A tryptophan, with its broad aromatic ring, sits on a helix in the binding site of this target, a LysR family transcriptional regulator from Pseudomonadota. All structures and outcomes here come from comparing predicted complexes, and none is measured.

Target sequence: MRQGGDPYADPEPSSVPRSEAHLSIRIDLTTGRFGPGKAALLRAIGETGSISAAARTLGMSYARAWHLTEDMNAVFRERLVDTFAGGNRRGGASLTPTGEQVLEIYESIRAEAEQAVAKELAAIDSMRG

Starting minibinder, 71 residues: SDEAVFTTPEDLEFAQETAADIARLGLDSPETLARLRDAAENERQRRFFEAARRYVERNGGFDVEEFLREN

Predicted structure:
Amino acid sequence: MRQGGDPYADPEPSSVPRSEAHLSIRIDLTTGRFGPGKAALLRAIGETGSISAAARTLGMSYARAWHLTEDMNAVFRERLVDTFAGGNRRGGASLTPTGEQVLEIYESIRAEAEQAVAKELAAIDSMRG
Amino acid sequence: SDEAVFTTPEDLEFAQETAADIARLGLDSPETLARLRDAAENERQRRFFEAARRYVERNGGFDVEEFLREN
Repeated sequence: MRQGGDPYADPEPSSVPRSEAHLSIRIDLTTGRFGPGKAALLRAIGETGSISAAARTLGMSYARAWHLTEDMNAVFRERLVDTFAGGNRRGGASLTPTGEQVLEIYESIRAEAEQAVAKELAAIDSMRG
Repeated sequence: SDEAVFTTPEDLEFAQETAADIARLGLDSPETLARLRDAAENERQRRFFEAARRYVERNGGFDVEEFLREN
């Protein structure tokens, strides 16, 4: 069994820069880590209904996205993502109720933290080259 | 093989990228490849992971370049 860390955890998609400074937050739990890479993948799966489509959106291979999904499903007591095989129909993936809650909580944490330090973020952003 | 798995440029790109990540991420056991096959969202993924699973069962390991050459 892997330790709670993931060497492939939370790559930021590099394709579209944010228009302003933002926080990148990794939450370290005793059972694993949940940060911007896992959050981005979870959101993309929820939006597209597919690990394959989410992977394409984030510029990673299917195998890497599948592996990261398995890693995030191992962090929490309940799975965040359910998959269903293609069989006679196109397969896919969806967020469980726990997956939706974790994503919502993560985004709330990031948004509240950014709001609390908005002046400091703006100040450091004004010093960029 | 008389059943080519990777016949289009898109299939080849998928195969090269996925095989490299299987090796890099340590996903190259028959058991894990079967899980990837069973979770497959489409026939291309399913065929790829089954071919990789059979390769590892026959060869005892996953050589990316050899696998891609044979499939």

## Design 1

What happens with glycine in place of the binder's Arg24 and glutamine in place of its Glu41? Predicted binding is far weaker than at the start. Arg24 lay near the target's like-charged Arg64, while loop residue Glu41 hydrogen-bonded to target Ser50, Ile51 and Ser52. No reliable pose emerges, and neither mutation can be blamed individually.

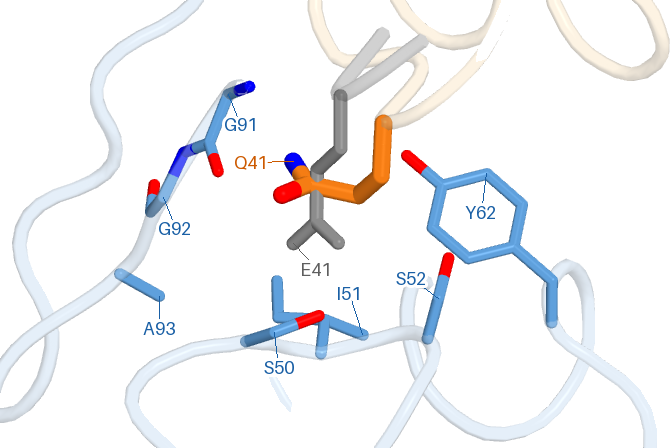
Glutamine (orange) in place of Glu41 (gray), with target residues in blue, including Ser50, Ile51 and Ser52. Here and below, any dashes link polar atoms that lie close in one sampled model; only those that persist from model to model count as bonds in the text.

## Design 2

How does threonine fare in place of Gln45, on the binder's third helix? It is predicted to weaken binding. Threonine still touches target Tyr62 but loses the hydrogen bond to Ser52, probably for lack of reach. Binder Glu41 also loses some contacts.

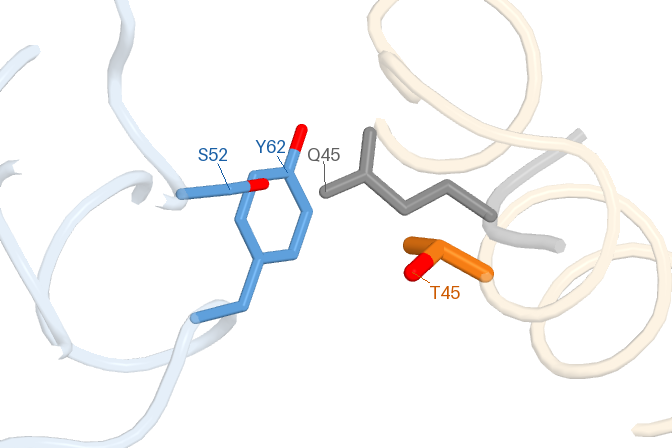
Threonine in place of Gln45, with target Ser52 and Tyr62.

## Design 3

What about tryptophan in place of Leu36, on the second helix, with serine in place of Gln45? The pair is computed to be unfavorable. Tryptophan keeps leucine's contact with target Trp66 and adds His67 and Glu70, while serine hydrogen-bonds to target Tyr62 instead of Ser52. The binder shifts and its Glu41 loses a bond to Ser52, which may offset the gains.

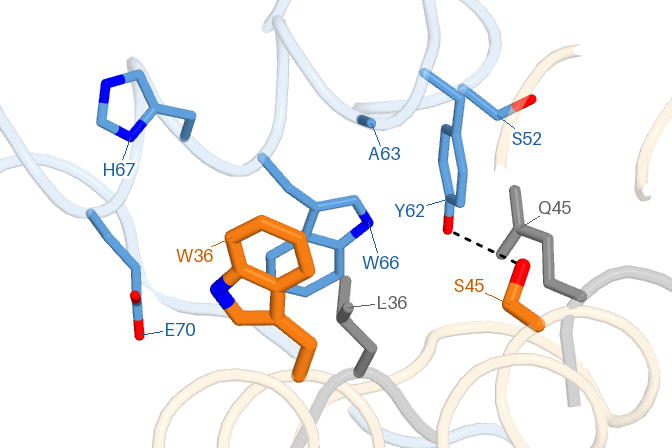
Tryptophan and serine in place of Leu36 and Gln45, with target Ser52, Tyr62, Trp66 and Glu70.

## Design 4

What does isoleucine do in place of Thr32, also on the second helix? Predicted binding is about the same. Threonine rests against target Trp66 and isoleucine only grazes it, suggesting that this contact contributes little.

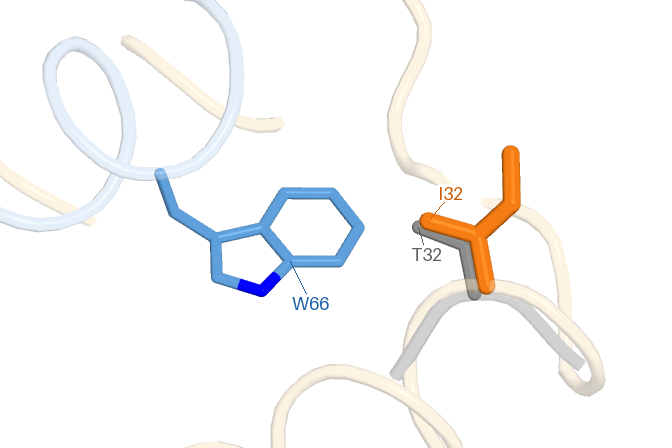
Isoleucine in place of Thr32, with target Trp66.

## Design 5

How does the first helix take glutamate in place of Leu25? The mutation is computed to be roughly neutral. Leucine's packing against target Arg64 and His67 gives way to a hydrogen bond with His67, apparently an even trade.

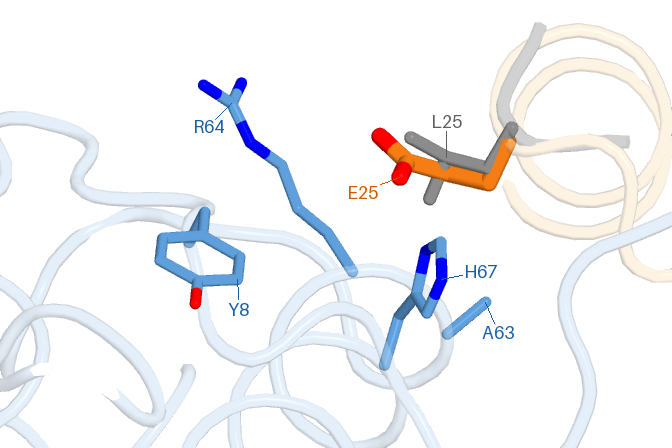
Glutamate in place of Leu25, with target Arg64 and His67.

## Design 6

What follows from alanine in place of Leu25 and threonine in place of Arg35? Together they are predicted to diminish binding sharply. Arg35, on the second helix, lay against target Trp66 and formed a salt bridge with Glu70. Shortening both side chains may remove support from two helices, but the pose is too uncertain to tell.

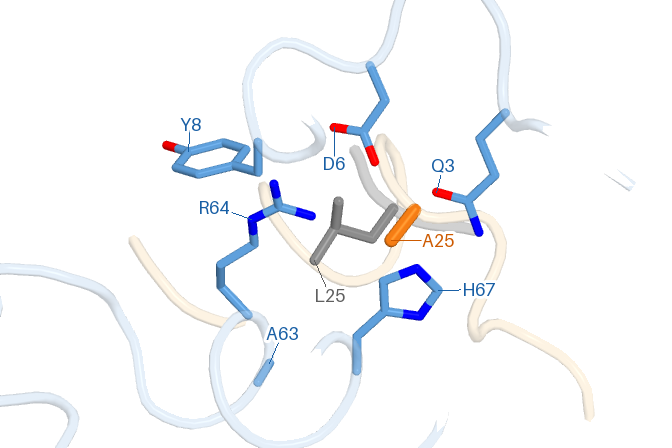
Alanine in place of Leu25, with target Ala63, Arg64 and His67.

## Design 7

What does isoleucine in place of Leu36 do? Predicted binding hardly changes. Both side chains sit against target Trp66, as befits two hydrophobic residues of equal size.

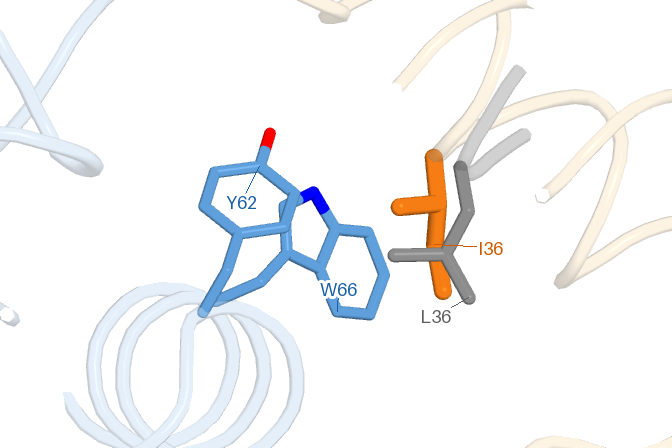
Isoleucine in place of Leu36, with target Tyr62 and Trp66.

## Design 8

And arginine in place of Leu25? It is computed to be strongly unfavorable. The contact with target His67 disappears, and a positive charge arrives beside target Arg64. Repulsion is a likely cause, since negative glutamate is tolerated here.

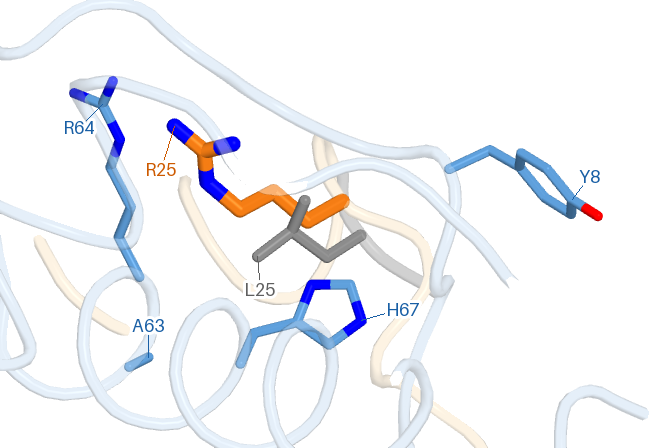
Arginine in place of Leu25, with target Arg64 and His67.

## Design 9

What comes of lysine in place of Glu17 and glutamate in place of Arg24, both on the first helix? They are predicted to strengthen binding. Lysine keeps the contact with target Ser61, adds Met60 and hydrogen-bonds to the Gly59 backbone. Glu24 turns a like-charge encounter with target Arg64 into a salt bridge, and binder Asp21 gains one with that arginine too. Charge matching plausibly helps, though the two mutations are not tested separately. Both carry forward, replacing the start as the best design so far.

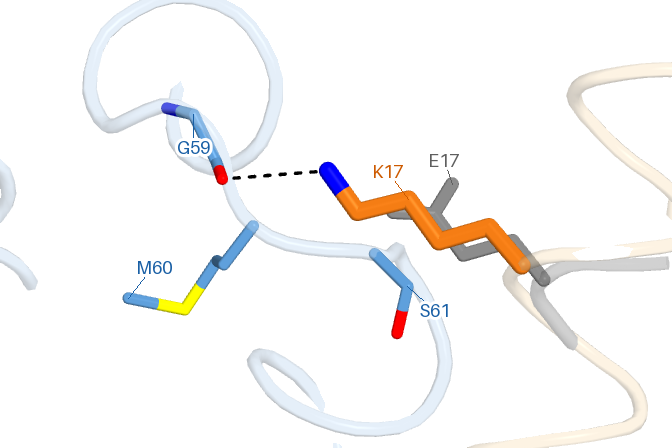
Lysine in place of Glu17, with target Gly59, Met60 and Ser61.

## Design 10

How does tyrosine in place of Leu36 compare with the best design so far? Predicted binding is much weaker. Tyrosine retains contact with target Trp66 and hydrogen-bonds to Glu70, but binder Arg35 comes away from Trp66. The ring may intrude on that arginine, although the contacts do not fully explain so large a loss.

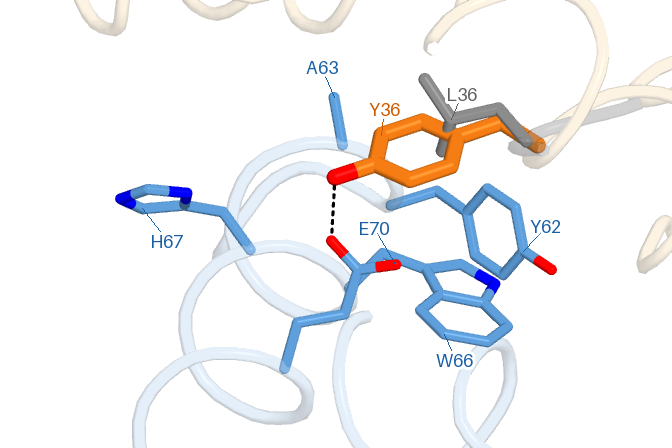
Tyrosine in place of Leu36, with target Trp66 and Glu70.

## Design 11

What is the effect of aspartate in place of Asn42, in a binder loop? Predicted binding stays about level. Asparagine only brushes target Ser52 and aspartate makes no lasting contact, so little seems to be at stake.

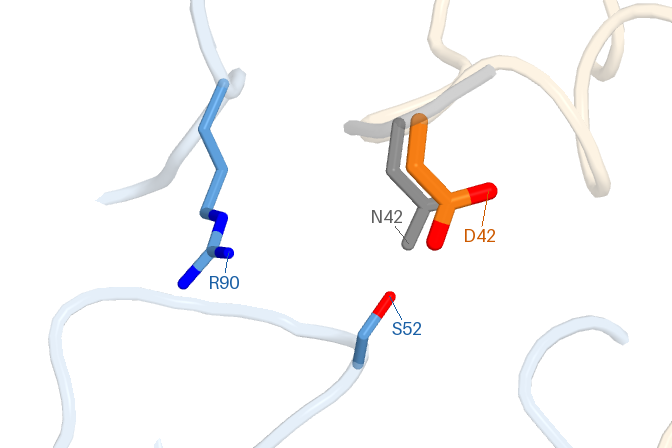
Aspartate in place of Asn42, with target Ser52 and Arg90.

## Design 12

What about phenylalanine in place of Leu25 with methionine in place of Arg35? The combination is predicted to weaken binding greatly. Methionine cannot form arginine's salt bridge with target Glu70, and phenylalanine may fit poorly where leucine met target Arg64 and His67. Without a dependable pose, both explanations remain conjecture.

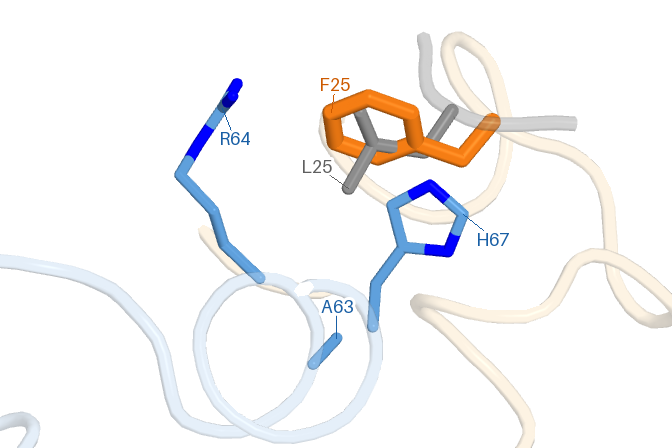
Phenylalanine in place of Leu25, laid onto the earlier design's pose, with target Ala63, Arg64 and His67.

## Design 13

How does histidine in place of Arg35 fare on its own? It is predicted to diminish binding. Histidine still lies against target Trp66, but the salt bridge to Glu70 is gone. Shorter and mostly uncharged, it appears to do only half of arginine's job.

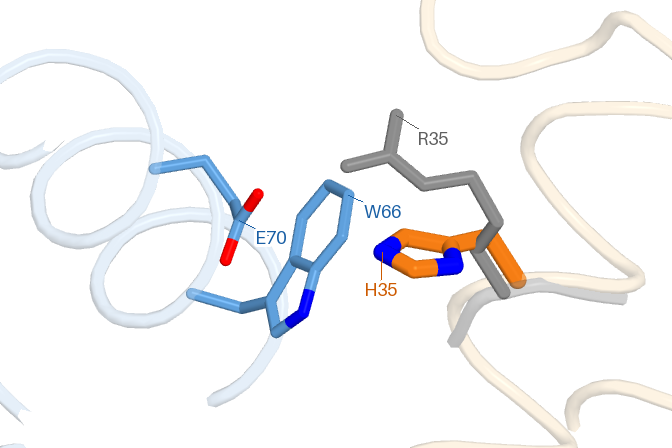
Histidine in place of Arg35, with target Trp66 and Glu70.

## Design 14

What results from tryptophan in place of Glu41 and serine in place of Gln45? This pair is computed to be highly unfavorable. Tryptophan touches target Ser50 and Ser52 with none of glutamate's hydrogen bonds, and serine loses glutamine's hold on target Ser52 and Tyr62. The binder moves, giving up bonds to target Gly59 and Gly86. Losing this polar network probably matters, though each mutation's share is unknown.

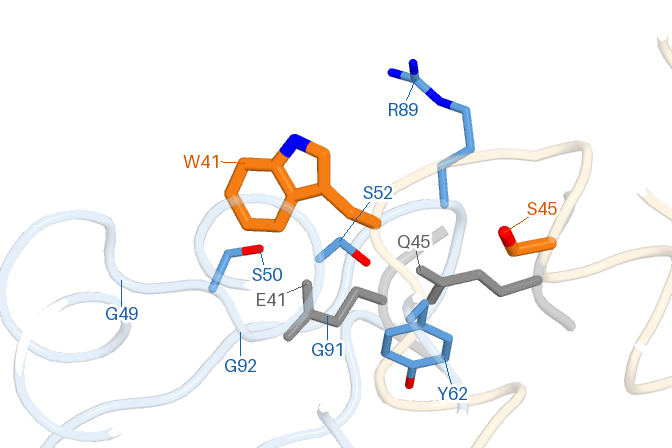
Tryptophan and serine in place of Glu41 and Gln45, with target Ser50, Ser52 and Tyr62.

## Design 15

What does arginine do in place of Lys17? Predicted binding is essentially unchanged. Both long, positive side chains hydrogen-bond to the target's Gly59 backbone and touch Met60 and Ser61. Lysine stays.

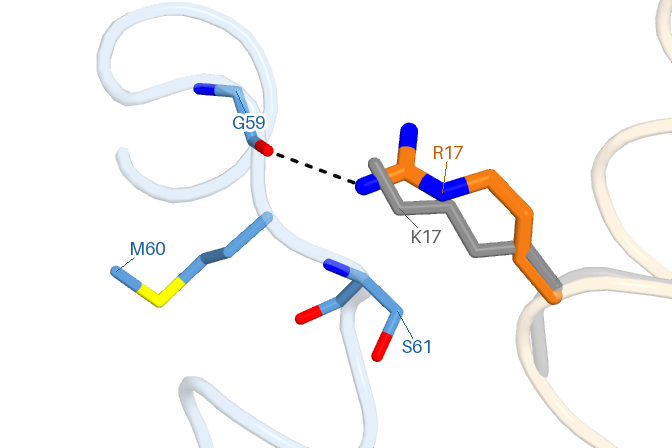
Arginine in place of Lys17, with target Gly59, Met60 and Ser61.

## Design 16

And tryptophan in place of Asp21, on the first helix? Predicted binding is far weaker. Aspartate supplied a hydrogen bond to target Ser61 and a salt bridge to Arg64. A bulky neutral ring presumably cannot substitute, but no trustworthy pose is available to show this.

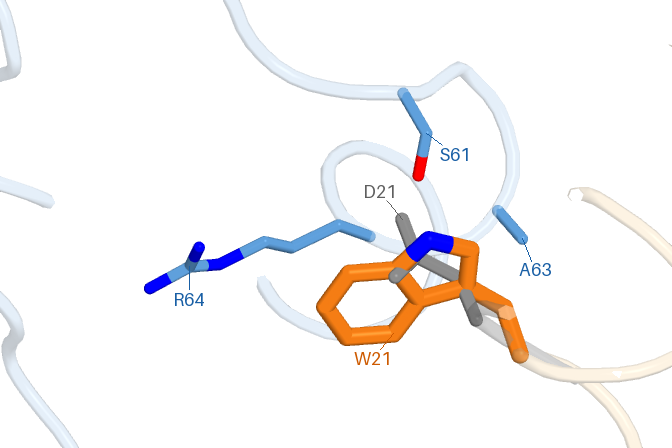
Tryptophan in place of Asp21, with target Ser61, Ala63 and Arg64.

## Design 17

What happens with aspartate in place of Thr18, on the same helix? It is predicted to boost binding. Threonine scarcely reached target Ser61 and Ala63, whereas aspartate hydrogen-bonds to the backbone of Tyr62 and Ala63. These begin a target helix, where free backbone NH groups would suit a carboxylate. Binder Phe14 and Phe49 gain contacts with target Arg56 and Ala63, respectively, while Lys17 leaves target Met60. The mutation is kept.

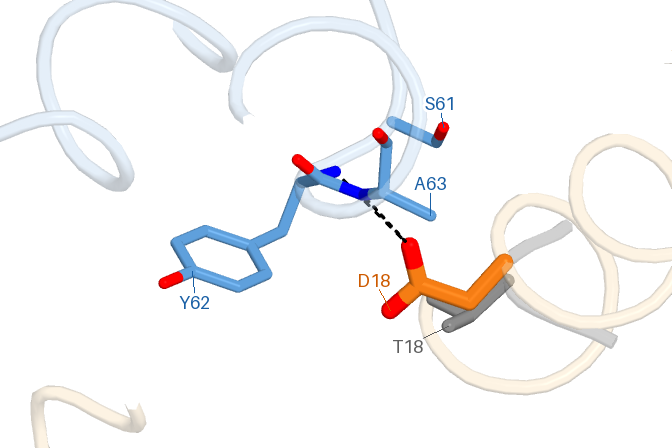
Aspartate in place of Thr18, with target Ser61, Tyr62 and Ala63.

## Design 18

What follows from serine in place of Asp18 and isoleucine in place of Thr32? Predicted binding is weaker than for the best design so far. Serine loses the backbone bonds to target Tyr62 and Ala63, while isoleucine maintains contact with Trp66. Since that isoleucine alone is neutral in design 4, losing aspartate is the likelier cause.

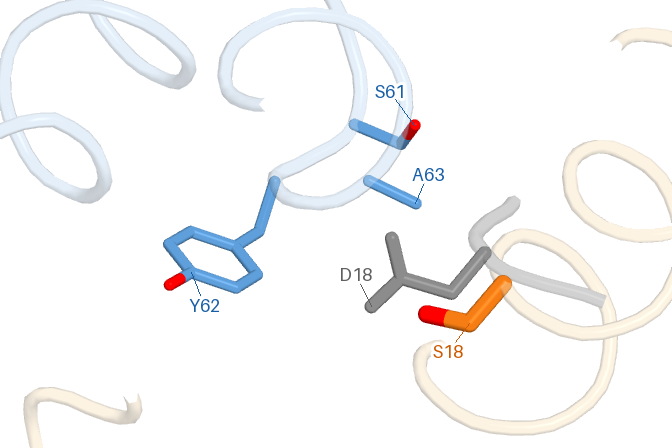
Serine in place of Asp18, with target Ser61, Tyr62 and Ala63.

## What the predictions favor

Design 17 is the best overall, carrying Lys17, Asp18 and Glu24. Its interface is modelled with confidence, and predicted binding is far stronger than at the start.

Final sequence: SDEAVFTTPEDLEFAQKDAADIAELGLDSPETLARLRDAAENERQRRFFEAARRYVERNGGFDVEEFLREN

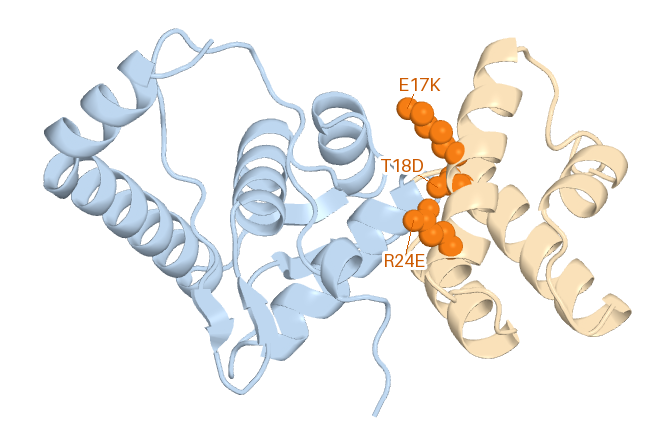
The final complex, with the target pale blue, the binder pale orange and the changed side chains of Lys17, Asp18 and Glu24 as orange spheres.

The predictions favor an acidic face on the binder's first helix: Asp18 for the target's Tyr62 and Ala63 backbone, Asp21 for Ser61 and Arg64, and Glu24 for Arg64. Glu24's benefit is seen only together with Lys17, for which arginine serves equally well. On the second helix, they favor Arg35 spanning target Trp66 and Glu70, with leucine or isoleucine at position 36. Binder Glu41 and Gln45 supply hydrogen bonds around target Ser52.

There is some latitude at binder positions 32 and 42, and position 25 accepts leucine or glutamate. The predictions argue against arginine at 25, aromatic bulk at 21 or 36, and replacements that give up the polar contacts at 18, 35, 41 or 45.